# A helical minibinder against a DUF488 protein from Dictyobacter

## The starting design and its pose

The starting design was an 82-residue minibinder that laid two helices against a DUF488 domain-containing protein from Dictyobacter.

Target: MSDVLATPAGTFLYPIGYAAPGSENLVLSLMYSYPQALLLDVRLRARSRWFPAWNRRALEARWGTRYIHEPRFGNVNYQYPRRPIELADPDAVVPWAASLLQQGYHLLVLCACKDYLRCHRKVVVERIYQRCLEGVHDASNRTD

Starting binder: ASEEERERKEEQYQQLMVMINFAILMIKALKKQIKKLKKEAKKAKGKKKKKIKKLIKIYKKYLKKQKKKLKILKKMMKKILQ

Folding the sequences together gives this model.
């Protein structure tokens, strides 16, 4: 159900929810096949009660500097599913994520959710992707 | 045939299936984006139109590369299954 987004730099954004079946093998295969891929964790809290392999400490141990937890992409309402998706501070980090894609890094955008269409990772990847499209002729790459 | 050899072949098969499926997904995404940009270019004028046309050219180049990659991956899969 997840869509990949191909950027003008020849890189990709791929949203992954670890609650989906086969997600560990998918992440392993992509991370090994694309040495320039980064696992970008967009959970507000990088913890899983049920899946310890997806806790921040485990992911840091496995991937080292290829794993990044960025809680400013997190959904502040993650505990309240009836509330709208609200990203913590996306404007601070969307330009940074887009610059990674521009530099040749692929992004595997990780959260917990099984359903991509209702997940905040969809909002995150769409915002980053739009920034990538805007940056082709634009001096916006100079944003801190 | 040894159990180790059969397990190795199964691992190769599974990895290659993931990569083939991902290449197909990328080709679909690239085609979709090119179609969207062509629609936007028809509505646009001036600098905006020129920017969109430049993006289309970039994406067509990447589509060609992904099609070549898929062809190679399918050839590798055919060899594994022999």
């Amino acid at each position: 159900m997840s869509d990949v987004l191909a950027t003008p730099a020849g890189t990709f954004l791929y949203p992954i929810g670890y609650a989906a079946p086969g997600s560990e093998n998918l992440v392993l295969s992509l991370m090994y096949s694309y040495p320039q891929a980064l696992l970008l964790d967009v959970r507000l809290r990088a913890r899983s009660r049920w899946f310890p392999a997806w806790n921040r400490r485990a992911l840091e141990a496995r991937w080292g500097t290829r794993y990044i937890h960025e809680p400013r992409f997190g959904n502040v309402n993650y505990q309240y599913p009836r509330r709208p998706i609200e990203l913590a501070d996306p404007d601070a980090v969307v330009p940074w994520a887009a610059s990674l894609l521009q530099q040749g890094y692929h992004l595997l955008v990780l959260c917990a959710c099984k359903d991509y269409l209702r997940c905040h990772r969809k909002v995150v990847v769409e915002r980053i992707y739009q920034r990538c499209l805007e940056g082709v002729h634009d001096a916006s790459n100079r944003t801190d | 045939a040894s159990e180790e050899e059969r397990e190795r072949k199964e691992e190769q098969y599974q990895q290659l299936m993931v990569m083939i499926n991902f290449a197909i997904l990328m080709i679909k995404a690239l085609k979709k984006q090119i179609k969207k940009l062509k629609k936007e270019a028809k509505k646009a004028k001036g600098k905006k139109k020129k920017k969109i046309k430049k993006l289309i050219k970039i994406y067509k180049k990447y589509l060609k590369k992904q099609k070549k990659k898929l062809k190679i991956l399918k050839k590798m899969m055919k060899k594994i299954l022999q």

On binder helix 1, Phe22 lay among target Val4, Phe12, Tyr14, Leu30 and Tyr34, with binder Met19, Leu25 and Met26 nearby. Helix 2 gathered Leu55, Ile58, Tyr59 and Tyr62 around the target's Pro8 loop, and Tyr59 also hydrogen-bonded to target Tyr129 and the target's Ala6 backbone.

Nothing was measured in the laboratory: all structures were predicted, and each effect was judged from the computed interface. Every variant was built on the running best and compared with it. Swaps always refer to binder residues.

## The Pro8 loop and the flanks of helix 1

Variant 1, Met19→Phe + Ile58→Gly, was predicted to impair binding. Methionine had reached target Leu30, Ser33 and Tyr34, whereas the ring met only Ser29 and Ser33. Glycine, which has no side chain and tends to loosen helices, gave up the contact with target Pro8. Either loss of nonpolar packing could have been responsible.

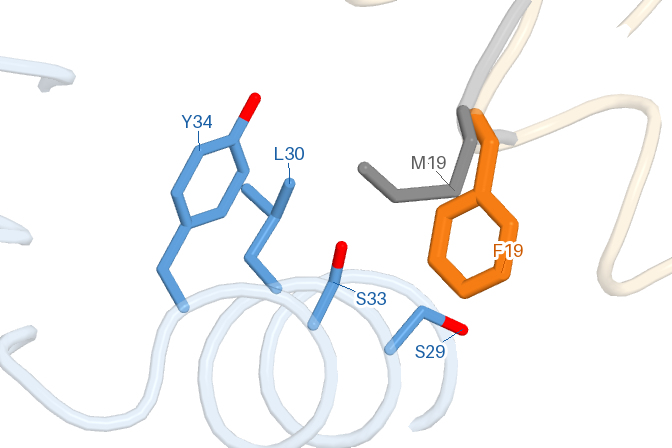
Met19→Phe beside target Ser29, Leu30, Ser33 and Tyr34, with the old side chain gray, the new one orange and target residues blue. Each close-up shows one of several predicted models, with close polar atoms joined by dashes; a bond that most other predictions lack is treated as absent in the text.

Variant 2, Leu25→Glu + Tyr62→Asn, left predicted affinity essentially unchanged. Glutamate exchanged packing on target Val4 and Tyr14 for hydrogen bonds to Ser2 and Tyr14. Asparagine kept the hydrogen bond to the target's Pro8 backbone without the ring's packing along the loop. Both sites appeared to tolerate a polar side chain with a suitable partner, but the starting design remained the running best.

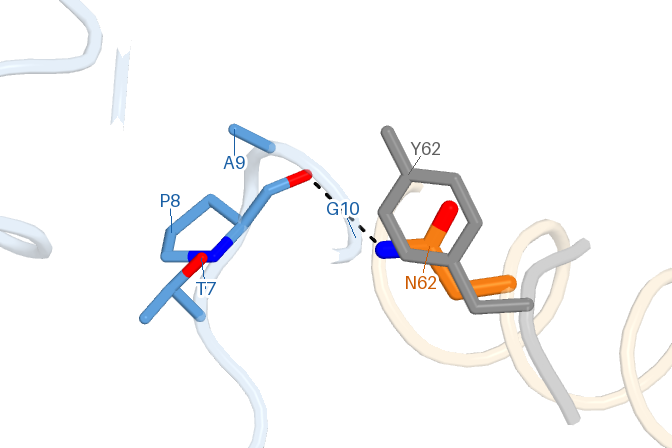
Tyr62→Asn beside target Thr7, Pro8, Ala9 and Gly10.

With Ala29→Arg + Leu55→Phe, variant 3 had much lower predicted affinity. Arginine added target Leu5 to alanine's contact with Val4, and phenylalanine lay against target Pro8 and Val136 as leucine had. These contacts did not explain the drop.

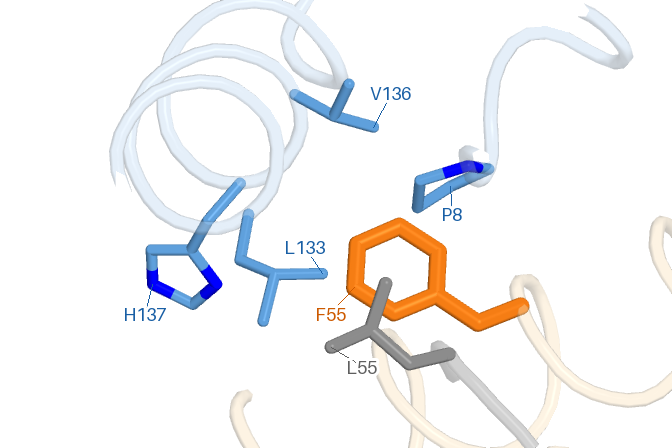
Leu55→Phe near target Pro8, Leu133, Val136 and His137.

Leu30→Phe + Lys69→Arg, variant 4, impaired predicted binding. The ring kept leucine's contact with target Ala6, but arginine only grazed target Ser33 and Tyr34, losing lysine's hydrogen bond to the latter. Binder Tyr59 also stopped packing against target Ala6, so these chemically conservative swaps may have disturbed the fit in several places.

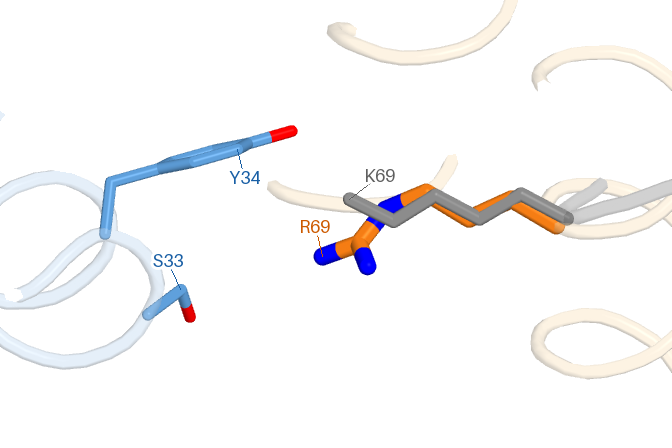
Lys69→Arg near target Ser33 and Tyr34.

## The aromatic patch around target Phe12

In variant 5, Phe22→Tyr + Gln33→Leu, predicted affinity was far lower. No reliable pose emerged, so the new contacts could not be read. The swaps added a hydroxyl to a ring that had occupied largely nonpolar surroundings and removed the amide beside target Tyr129. Either might have been costly.

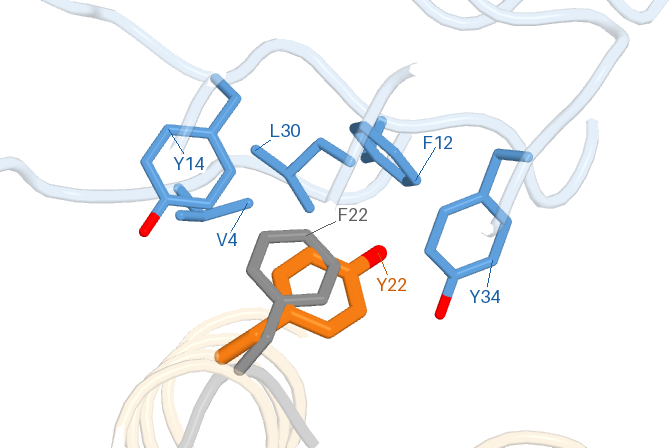
Phe22→Tyr with target Val4, Phe12, Tyr14, Leu30 and Tyr34.

Variant 6, Phe22→Val + Ala29→Met, was also predicted to impair binding. The binder shifted, leaving valine against target Ser29, Ser33 and Tyr34, away from the Val4, Phe12 and Tyr14 that phenylalanine had covered. Methionine reached target Asp3 as well as Val4. Valine was probably too short to span the patch, although the larger residue at 29 could also have moved the helix.

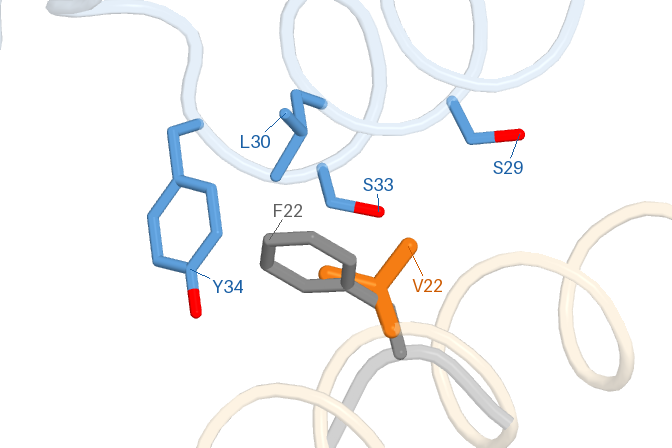
Phe22→Val near target Ser29, Leu30, Ser33 and Tyr34, with the old binder laid onto the new pose.

## Helix 2 against the target's N-terminal strand and loop

Predicted affinity fell sharply in variant 7, Ile58→Thr + Tyr59→Arg. Threonine did not hold isoleucine's contact with target Pro8. Arginine packed against that proline and bonded to its backbone, but lost tyrosine's links to target Ala6, Thr7 and Tyr129. A flexible, charged chain seemed a poor substitute for the ring, though the threonine may have shared the blame.

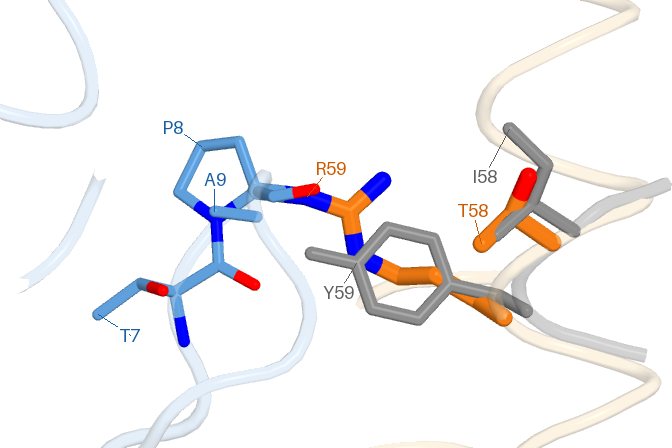
Ile58→Thr + Tyr59→Arg near target Thr7, Pro8 and Ala9, with the old binder laid onto the new pose.

Variant 8, Ala29→Phe + Tyr59→Val, was predicted to impair binding severely. The complex could not be placed with confidence. A large ring replaced the methyl group facing target Val4, while a short branch replaced the ring bridging target Pro8 and Tyr129. Crowding at one site and a gap at the other were both plausible.

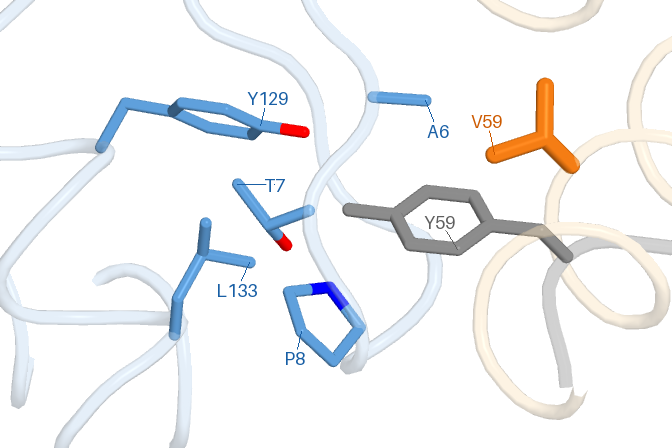
Tyr59→Val with target Ala6, Thr7, Pro8, Tyr129 and Leu133.

Ala29→Leu + Ile58→Phe, variant 9, made little difference to predicted affinity and was not kept. Leucine still met target Val4, and phenylalanine extended from target Pro8 to Val136. Meanwhile binder Leu25 lost target Tyr14, and binder Met26 lost target Val4 and Phe12. Gains on one helix may have balanced losses on the other.

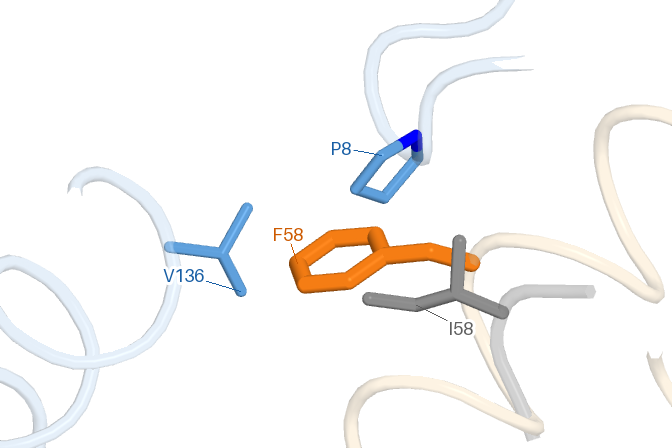
Ile58→Phe beside target Pro8 and Val136.

## Toward target Ser29, Tyr129 and Val136

Variant 10, Gln15→Asn + Gln33→Met, was about neutral for predicted binding and was set aside. Asparagine formed a hydrogen bond to target Ser29, which glutamine had only brushed, while methionine loosened the contact with target Tyr129. The two changes may have cancelled, or both may have been minor.

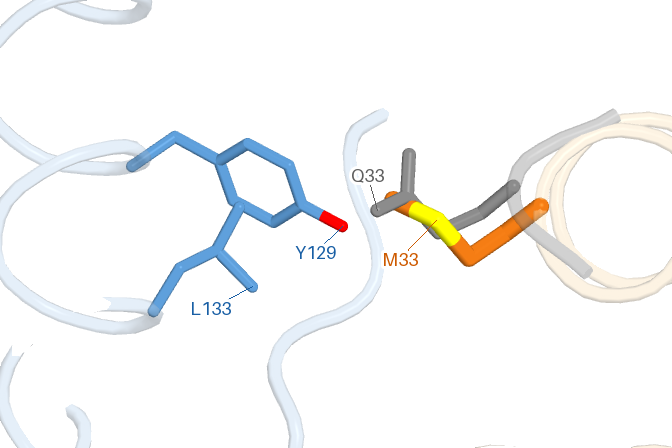
Gln33→Met near target Tyr129 and Leu133.

For variant 11, Phe22→Ala + Leu55→Ile, predicted affinity was much lower. Of phenylalanine's partners, alanine retained only target Tyr34. Isoleucine kept target Val136 but exchanged Pro8 for Leu133. The vacated aromatic patch was the more obvious explanation, although a β-branched residue at 55 may also have fitted the helix poorly.

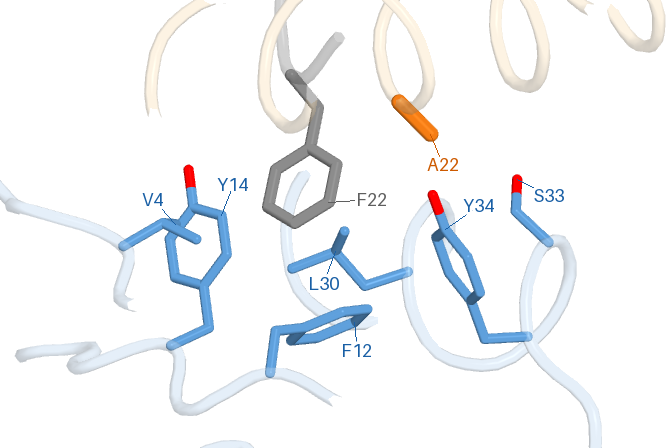
Phe22→Ala with target Val4, Phe12, Tyr14, Leu30, Ser33 and Tyr34.

## The ring positions on both helices

Variant 12, Tyr59→Ser + Tyr62→Ala, was predicted to impair binding. The pose shifted and the hydrogen bonds of both tyrosines disappeared, leaving alanine against target Pro8 and serine scarcely reaching it. Since variant 2 had tolerated losing the ring at 62, the loss at 59 was the likelier cause.

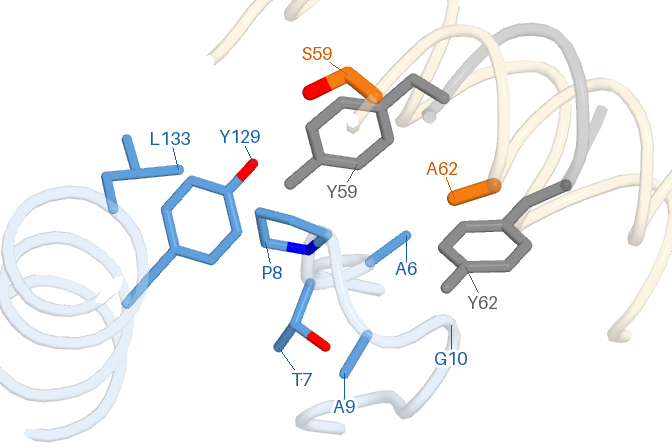
Tyr59→Ser + Tyr62→Ala beside target residues Ala6 to Gly10, Tyr129 and Leu133.

Variant 13, Phe22→Met + Leu30→Tyr, was predicted to improve binding and became the running best. Methionine gave up target Leu30 but still covered Val4, Phe12, Tyr14 and Tyr34, suggesting that a long nonpolar chain could stand in for the ring. Tyrosine retained the contact with target Ala6 and added a hydrogen bond to the Thr7 backbone, something phenylalanine's side chain could not have done in variant 4. Binder Gln33 also bonded to the target's Ala6 backbone, and binder Lys54 to target Ser140. Neither swap could be credited alone.

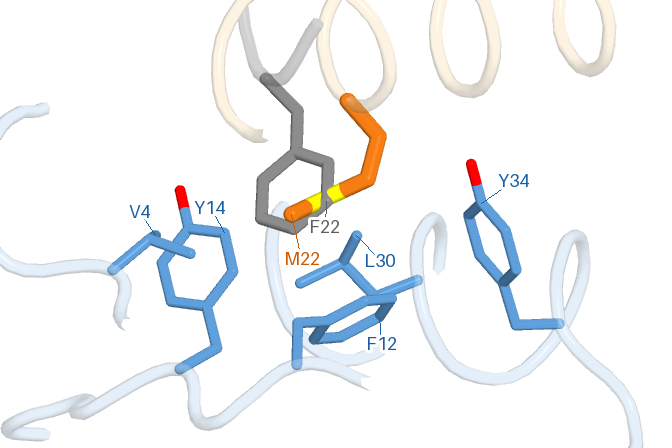
Phe22→Met among target Val4, Phe12, Tyr14, Leu30 and Tyr34.

Met22→Phe + Tyr30→Asp, variant 14, had far lower predicted affinity than this new running best. Phenylalanine recovered its original contacts, but aspartate hardly reached target Ala6 and lost the bond to the Thr7 backbone. The newly gained bonds of binder Gln33 and Lys54 went too. Because phenylalanine had been workable at the start, suspicion fell on the short, charged residue at 30.

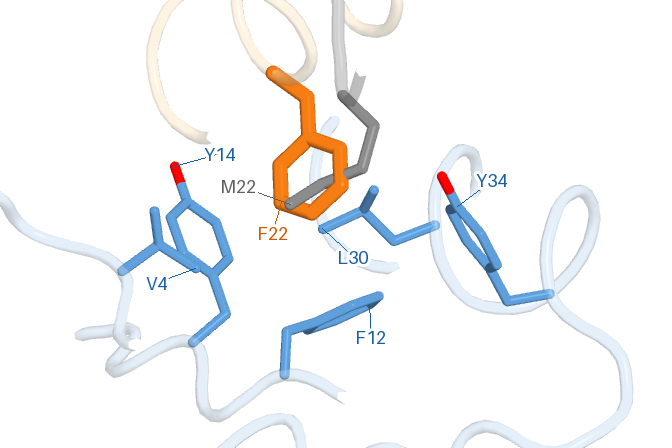
Met22→Phe among target Val4, Phe12, Tyr14, Leu30 and Tyr34.

Variant 15, Met26→His + Tyr62→Asp, impaired predicted binding. Histidine kept target Phe12 and hydrogen-bonded to Tyr14, but lost Ala6, and binder Met22 came away from target Val4, Phe12 and Tyr14. Aspartate only skimmed the target loop that tyrosine had packed against and bonded to. A polar ring may have disrupted the nonpolar cluster, and a carboxylate cannot normally donate a hydrogen bond to a backbone carbonyl.

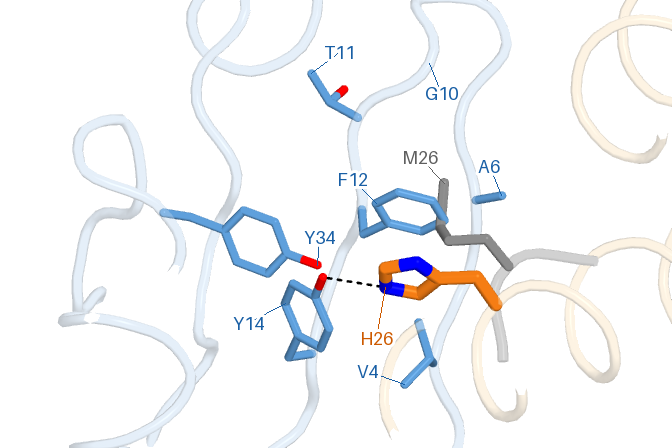
Met26→His near target Val4, Ala6, Phe12, Tyr14 and Tyr34.

## Along target Val4 to Ala6

Predicted affinity was much lower for variant 16, Leu25→Val + Gln33→Leu. Valine left target Tyr14 for Met1 and Val4. Leucine could not reproduce glutamine's hydrogen bonds to the target's Ala6 backbone and Tyr129, and had little contact with either. Leucine at 33 had also accompanied a large drop in variant 5, yet methionine was tolerated in variant 10, so shape may have mattered as well as polarity.

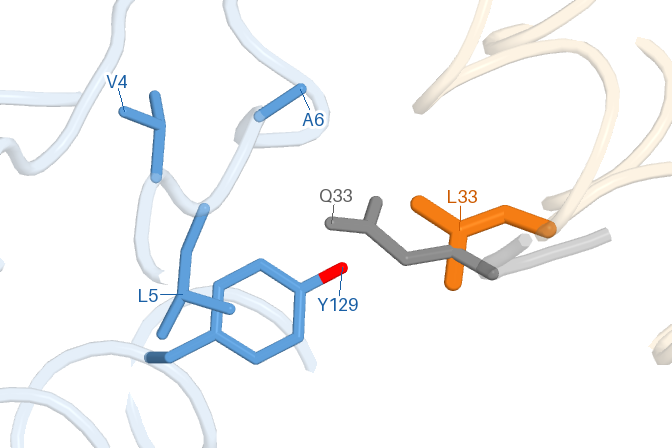
Gln33→Leu near target Val4, Leu5, Ala6 and Tyr129.

Variant 17, Ala29→Leu + Leu55→Ala, was predicted to impair binding greatly. Leucine at 29 packed along target Val4, Leu5 and Ala6, which alanine had at most grazed, while binder Gln33 lost its backbone bond. Alanine at 55 surrendered the packing on target Pro8, Leu133 and Val136. Leucine at 29 had been tolerated in variant 9, albeit on the earlier background, which pointed toward the truncation at 55.

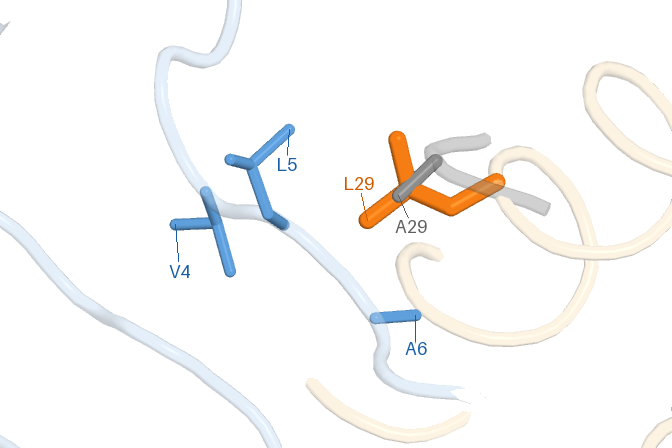
Ala29→Leu beside target Val4, Leu5 and Ala6.

## Around target Pro8 and Ser33

With Tyr59→Phe + Tyr62→Asn, variant 18 had higher predicted affinity and took over as the running best. Phenylalanine lost the hydrogen bond to target Tyr129 but packed against Pro8, Tyr129 and Leu133, suggesting that the ring mattered more than its hydroxyl. Asparagine replaced tyrosine's loop packing and bond to the target's Ala9 backbone with a bond to the Pro8 backbone. Binder Ile58 also reached target Val136. Asparagine had been part of a neutral pair in variant 2, hinting at phenylalanine as the source of the gain without isolating it.

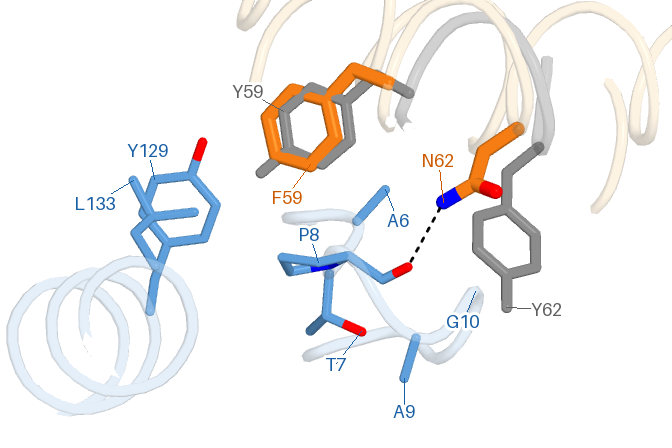
Tyr59→Phe + Tyr62→Asn beside target residues Ala6 to Gly10, Tyr129 and Leu133.

Variant 19, Val18→Thr + Asn62→Leu, left predicted affinity about level and was not carried forward. Threonine kept valine's contacts with target Ser29 and Ser33 and added Leu30. Leucine traded the backbone hydrogen bond for packing on target Pro8 and Gly10, and binder Gln33 lost its hydrogen bonds. Position 62 seemed able to serve through either packing or hydrogen bonding.

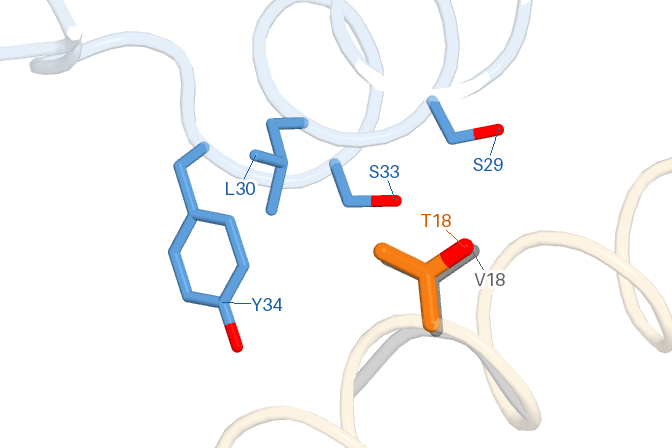
Val18→Thr near target Ser29, Leu30, Ser33 and Tyr34.

## The resulting interface

The best design overall was variant 18, which differed from the start by Phe22→Met + Leu30→Tyr + Tyr59→Phe + Tyr62→Asn. Its predicted affinity was higher than that of the start, and its interface was modelled with confidence.

Final binder: ASEEERERKEEQYQQLMVMINMAILMIKAYKKQIKKLKKEAKKAKGKKKKKIKKLIKIFKKNLKKQKKKLKILKKMMKKILQ

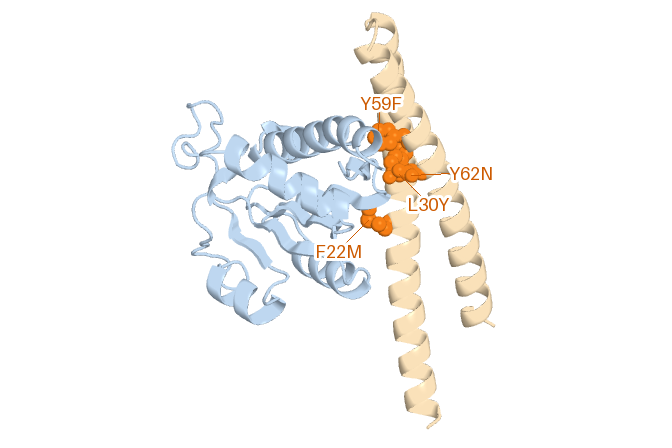
The whole final complex, with the target pale blue, the binder pale orange and side chains that differ from the start as orange spheres.

Because swaps came in pairs, the preferences of single positions remained inferences. On helix 1, the predictions favored a sizeable nonpolar side chain at 22, methionine or phenylalanine, over target Val4, Phe12, Tyr14 and Tyr34, supported by binder Met26 and Leu25. They also favored tyrosine at 30 and glutamine at 33, which could hydrogen-bond to the backbone of target Thr7 and Ala6, respectively. Enlarging binder Ala29 never brought a gain.

On helix 2, they favored an aromatic ring at 59, with phenylalanine in the best design, among target Pro8, Tyr129 and Leu133. Beside it, leucine at 55 and a large nonpolar residue at 58 covered target Val136. Position 62 was more permissive, accepting asparagine, tyrosine or leucine against the target's Pro8 loop.

The predictions argued against small side chains at binder positions 22, 58 and 59, and against replacing binder Leu55. Tyrosine at 22, histidine at 26, aspartate at 30 or 62, leucine at 33 and arginine at 59 likewise appeared only in variants with lower predicted affinity.